User: My target is an ABM domain-containing protein from Gammaproteobacteria: MSTQANKPLTIVATIKAKPEHVEQVKTELLKLTAASQDDQGCIQYDLHQENANSNGFVVYEIWENNECLQQHVQSPHFQNYVQVTDGMVDEFVVTEMTVIS

My starting nanobody is: EVQVVESGGGLVQPGGSLRLSCAASGFTFSSSRRSMAWYRQAPGNQHERVAIIRPFGITLYRDSVKGRFTISRDNAKNTGYLQMNSLKSEDTAVYYCATDTREGSFYFDSFEYWGQGTQVTVSS

How does it sit on the target?

Advisor: All structures and outcomes here come from prediction, with nothing measured. Numbering is sequential along each chain, not by an antibody scheme.

The binder's CDR2 loop lays Phe56, Ile58 and Leu60 against the target's helices. In CDR3, Gly104 and Phe106 form backbone hydrogen bonds with a target strand at Val94 and Phe92. Salt bridges join binder Arg33 to target Glu96, binder Arg49 and Arg54 to target Asp86, and binder Asp109 to target Lys18.

User: What happens with binder replacements Phe56 to Tyr and Gly104 to Asn?

Advisor: Phe56 touches target Val73, and Gly104 bonds to target Val94. The calculation favors this variant, which becomes the working design. Tyr56 additionally reaches target Leu69 and Val94 and hydrogen-bonds to Glu96 and Gln74, while Asn104 adds a bond to the target's Val94 backbone. The new polar groups probably help, though neither can be credited alone.

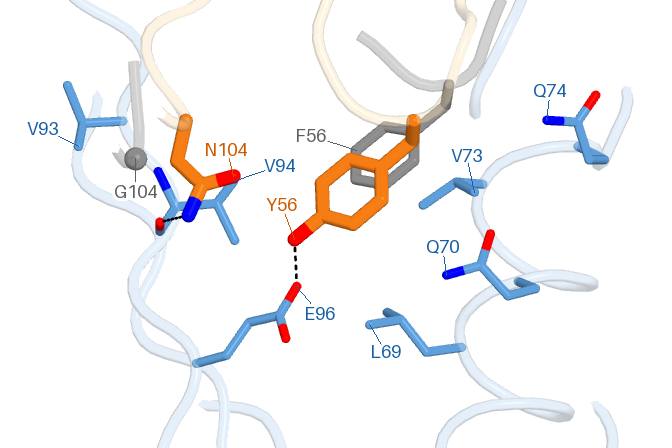
Phe56 to Tyr and Gly104 to Asn, old side chains gray and new orange, with target Val73, Val94 and Glu96 in blue. Each close-up shows one of several predicted models, with close polar atoms joined by dashes; the discussion ignores those that don't recur across predictions.

User: What about Arg33 to Lys with Tyr56 to Phe?

Advisor: Both old residues bond to target Glu96. The modelled interaction gets weaker. Lys33 finds no lasting partner, and Phe56 keeps only target Val73. Losing the tyrosine hydroxyl plausibly contributes.

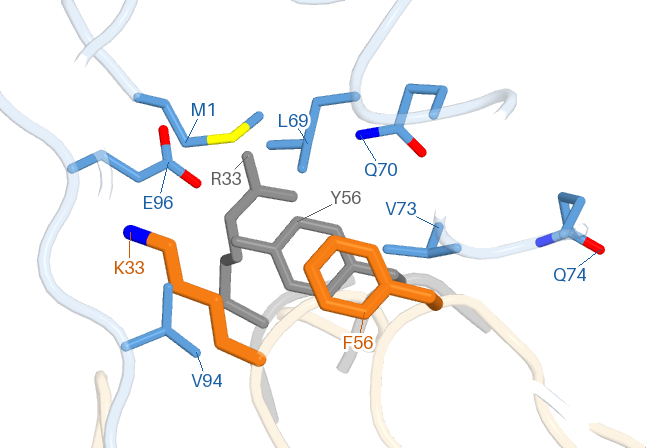
Arg33 to Lys and Tyr56 to Phe, with target Val73 and Glu96.

User: And Ile58 to Trp?

Advisor: Ile58 rests against target Phe78. This replacement is predicted to be very harmful. No reliable binding arrangement emerges, perhaps because tryptophan is too bulky beside the helix.

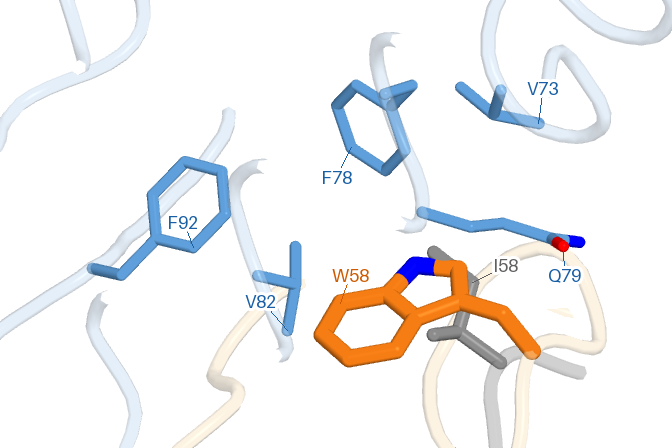
Ile58 to Trp, with target Phe78, Gln79 and Val82.

User: How does Asn104 to Lys fare?

Advisor: Asn104 holds target Val94 through both backbone and side chain. The calculation disfavors the replacement. Lysine keeps only the backbone bond, suggesting that a short amide suits this strand edge better than a long, charged chain.

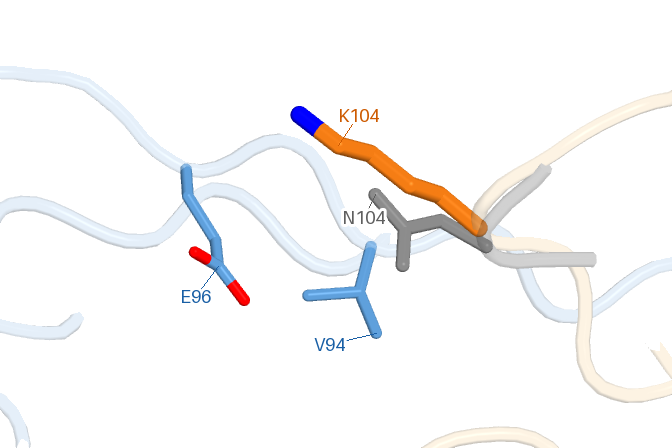
Asn104 to Lys, with target Val94 and Glu96.

User: What about Ile58 to Val with Phe111 to Pro?

Advisor: Ile58 touches target Phe78, while Phe111 in CDR3 has no regular partner on the target. The modelled interaction gets stronger, and both replacements are carried forward. Val58 keeps its contact, Pro111 makes none, and binder Phe106 gains target Val82. A smaller side chain or a stiffer loop might let the binder settle better, but the contacts cannot say which.

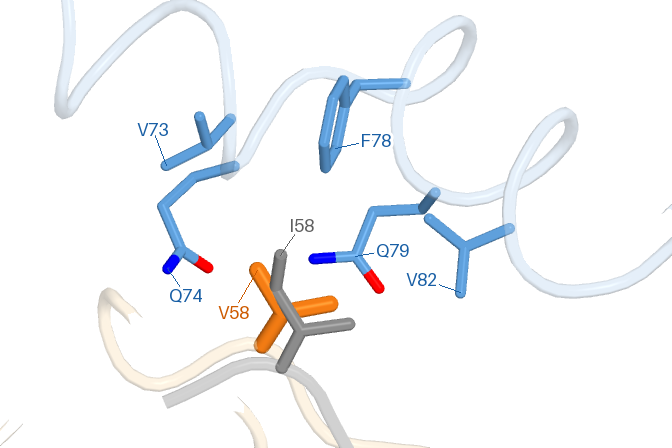
Ile58 to Val, with target Val73, Phe78 and Val82.

User: And Arg54 to Lys with Tyr56 to His?

Advisor: Arg54 meets target Val82 and Asp86, and Tyr56 spans target Leu69, Val73, Val94 and Glu96. The pair is strongly disfavored. The binder cannot be placed reliably, so it is only a guess that histidine is too short to fill tyrosine's role.

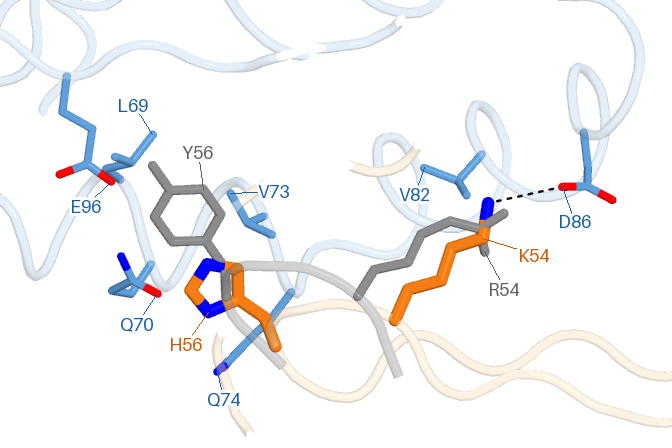
Arg54 to Lys and Tyr56 to His, with target Val73, Asp86 and Glu96.

User: What do Val58 to Trp and Asn104 to Leu do?

Advisor: Val58 contacts target Phe78, and Asn104 lies along target Val94. The modelled interaction gets much weaker, leaving no trustworthy structure. Tryptophan alone is already poorly tolerated here, so leucine's share is unknown.

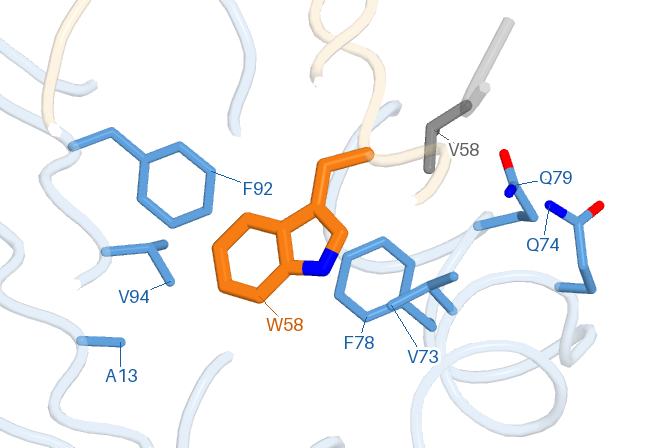
Val58 to Trp, with target Val73, Phe78 and Phe92.

User: How about Val58 to Ile with Ser105 to Thr?

Advisor: Val58 sits on target Phe78, while Ser105 in CDR3 grazes target Phe92 and Val93. The calculation heavily disfavors this variant. Ile58 adds target Val73 and Thr105 leans on target Val93, but binder Tyr56, Phe106 and Tyr107 lose contacts. The extra bulk may nudge these aromatic rings out of place.

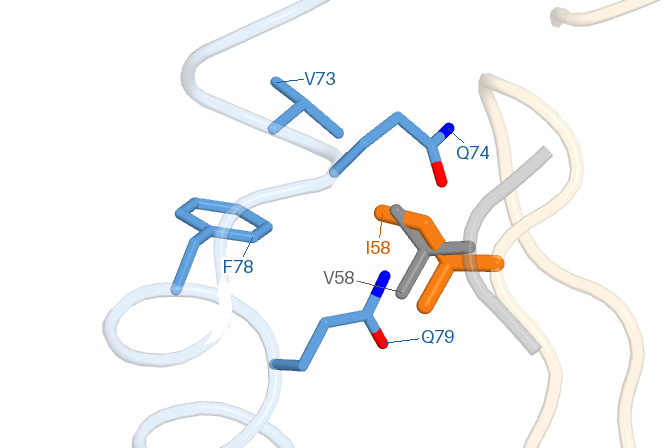
Val58 to Ile, with target Val73 and Phe78.

User: And Tyr56 to Glu with Phe106 to Leu?

Advisor: Tyr56 bonds to target Glu96, and Phe106 nestles among target Phe78, Val82, Phe92 and Val94. Together the replacements are predicted to be very harmful, and the complex becomes uncertain. Glutamate may repel target Glu96, while leucine may underfill the hydrophobic patch.

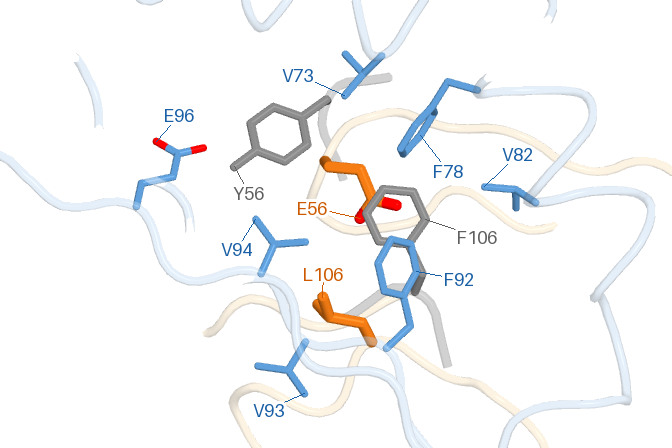
Tyr56 to Glu and Phe106 to Leu, with target Phe78, Phe92 and Glu96.

User: What about Gly57 to Tyr with Phe106 to Tyr?

Advisor: Gly57 in CDR2 brushes target Gln74, and Phe106 occupies that hydrophobic patch. This variant is sharply disfavored, with no dependable placement. Crowding at position 57 or burying a hydroxyl at 106 could be responsible.

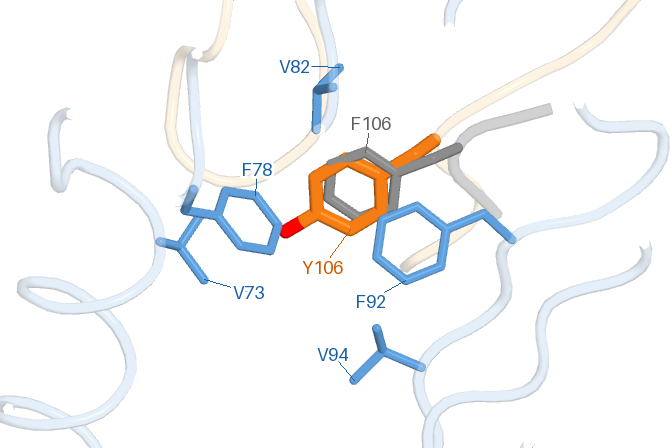
Phe106 to Tyr, with target Phe78, Val82 and Phe92.

User: How does Arg54 to Leu fare?

Advisor: Arg54 in CDR2 lies against target Val82 and forms a salt bridge with target Asp86. The replacement is predicted to be helpful and joins the working design. Leu54 loses the bridge and only skims Val82, so contacts do not explain the gain. Binder Arg49 also pairs with that aspartate, possibly making another arginine redundant.

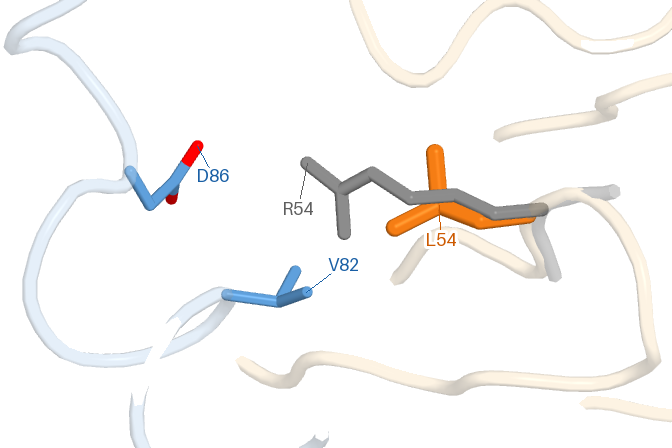
Arg54 to Leu, with target Val82 and Asp86.

User: And Arg33 to Asn?

Advisor: Arg33 in CDR1 pairs with target Glu96. The replacement is predicted to be harmless but brings no clear gain, so the working design keeps arginine. Asn33 makes no persistent contact, which suggests that this salt bridge contributes little.

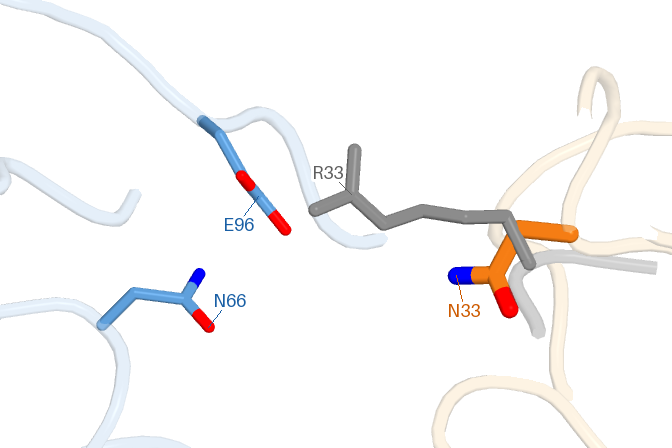
Arg33 to Asn, with target Asn66 and Glu96.

User: What do Tyr56 to Trp and Tyr107 to Ile do?

Advisor: Tyr56 touches target Leu69 and Val73 and bonds to Gln70 and Glu96. Tyr107 in CDR3 covers target Val89, Asp90 and Glu91. The modelled interaction gets weaker. Ile107 keeps those neighbors and adds target Phe92, whereas Trp56 gains target Val94 but loses Leu69 and the hydrogen bonds. Position 56 seems the likelier cause, though it is not isolated.

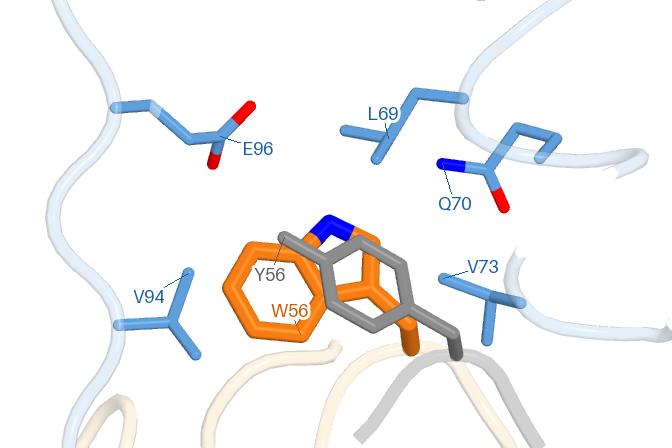
Tyr56 to Trp, with target Leu69, Val73 and Glu96.

User: How about Pro55 to Leu with Tyr56 to Phe?

Advisor: Pro55 has no stable contact with the target, while Tyr56 bonds to target Glu96. The calculation strongly disfavors the pair. Both new residues reach target Val94, but the Glu96 bond disappears. Extra hydrophobic contact apparently cannot make up for the hydroxyl, the proline's restraint on CDR2, or both.

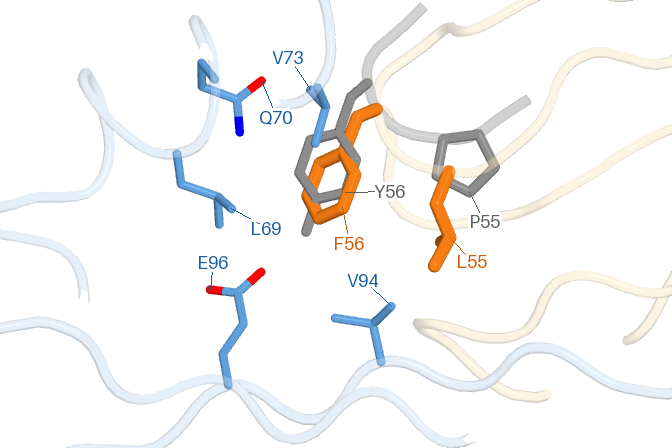
Pro55 to Leu and Tyr56 to Phe, with target Val73, Val94 and Glu96.

User: And Arg33 to Phe with Tyr107 to Leu?

Advisor: Arg33 pairs with target Glu96, and Tyr107 spans target Val89 through Glu91. This variant is predicted to be harmful. Phe33 hardly reaches the glutamate, and Leu107 loses target Glu91. Since the salt bridge appears dispensable, reduced coverage at 107 or a poorly suited ring at 33 may be the cost.

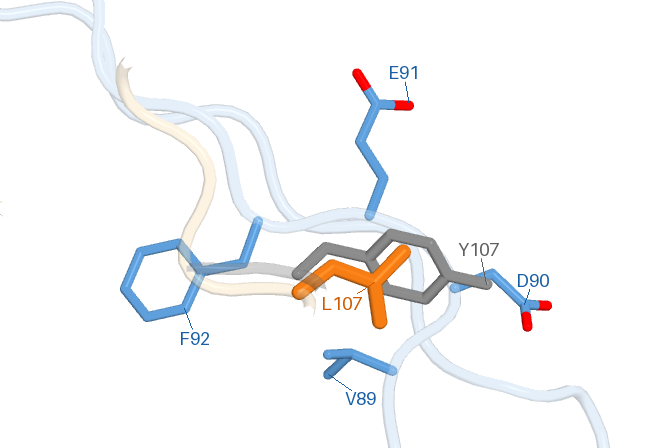
Tyr107 to Leu, with target Val89, Asp90 and Glu91.

User: What about Phe106 to Leu with Tyr107 to Phe?

Advisor: Phe106 contacts target Phe78, Val82, Phe92 and Val94, and Tyr107 covers the target loop leading into the strand. The modelled interaction gets far weaker. Leu106 retains only target Phe92, including the backbone bond, and Phe107 merely grazes target Asp90. Leucine probably cannot span helix and strand, and the missing hydroxyl may also matter.

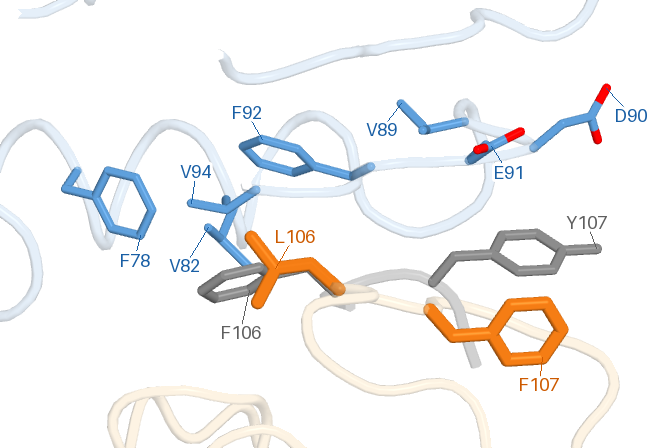
Phe106 to Leu and Tyr107 to Phe, with target Phe78, Asp90 and Phe92.

User: And Phe106 to Pro with Tyr107 to Phe?

Advisor: Phe106 fills the hydrophobic patch and bonds to the backbone of target Phe92, while Tyr107 lies over target Val89 through Glu91. The pair is heavily disfavored. Pro106 touches only target Phe92, without the bond, and Phe107 loses its hold. Proline lacks both an aromatic ring and a backbone NH, which likely undermines packing and strand pairing.

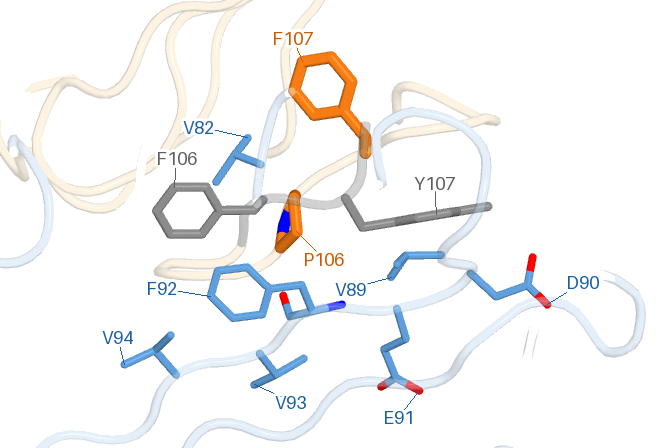
Phe106 to Pro and Tyr107 to Phe, with target Val89, Glu91 and Phe92.

User: Which design comes out best overall?

Advisor: The best is the working design carrying Arg54 to Leu, Phe56 to Tyr, Ile58 to Val, Gly104 to Asn and Phe111 to Pro. Its modelled interaction is far stronger than the starting design's, with moderate confidence in the interface.

Its sequence is: EVQVVESGGGLVQPGGSLRLSCAASGFTFSSSRRSMAWYRQAPGNQHERVAIILPYGVTLYRDSVKGRFTISRDNAKNTGYLQMNSLKSEDTAVYYCATDTRENSFYFDSPEYWGQGTQVTVSS

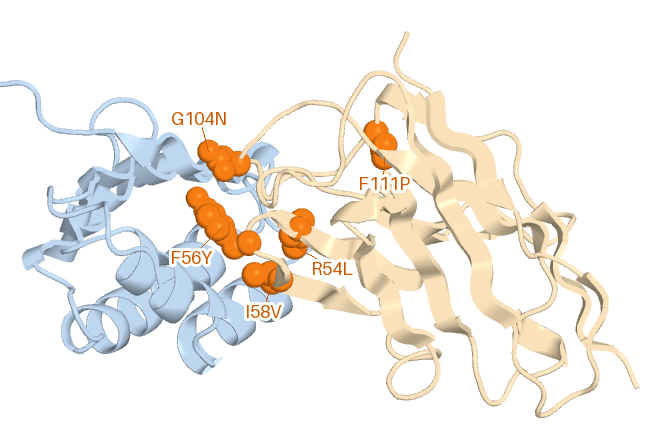
The final complex, target pale blue and binder pale orange, with side chains that differ from the start as orange spheres.

User: What does this target want from a binder?

Advisor: The predictions favor aromatic side chains that span the target's helices and strand. Binder Tyr56 combines contact with target Leu69 and Val73 with a hydrogen bond to Glu96. Binder Phe106 fills the patch formed by target Phe78, Val82, Phe92 and Val94. Around them, the preferred binder residues are a small Val58 beside target Phe78, Asn104 bonding to the target's Val94 backbone, and Tyr107 over target Val89 through Glu91.

Salt bridges from binder positions 33 and 54 appear dispensable, while Arg49 and Leu60 contact the target but remain untested. The predictions argue against tryptophan at 58 and lysine at 104. They also discourage replacing Tyr56, Phe106 or Tyr107, although that evidence comes entirely from paired replacements.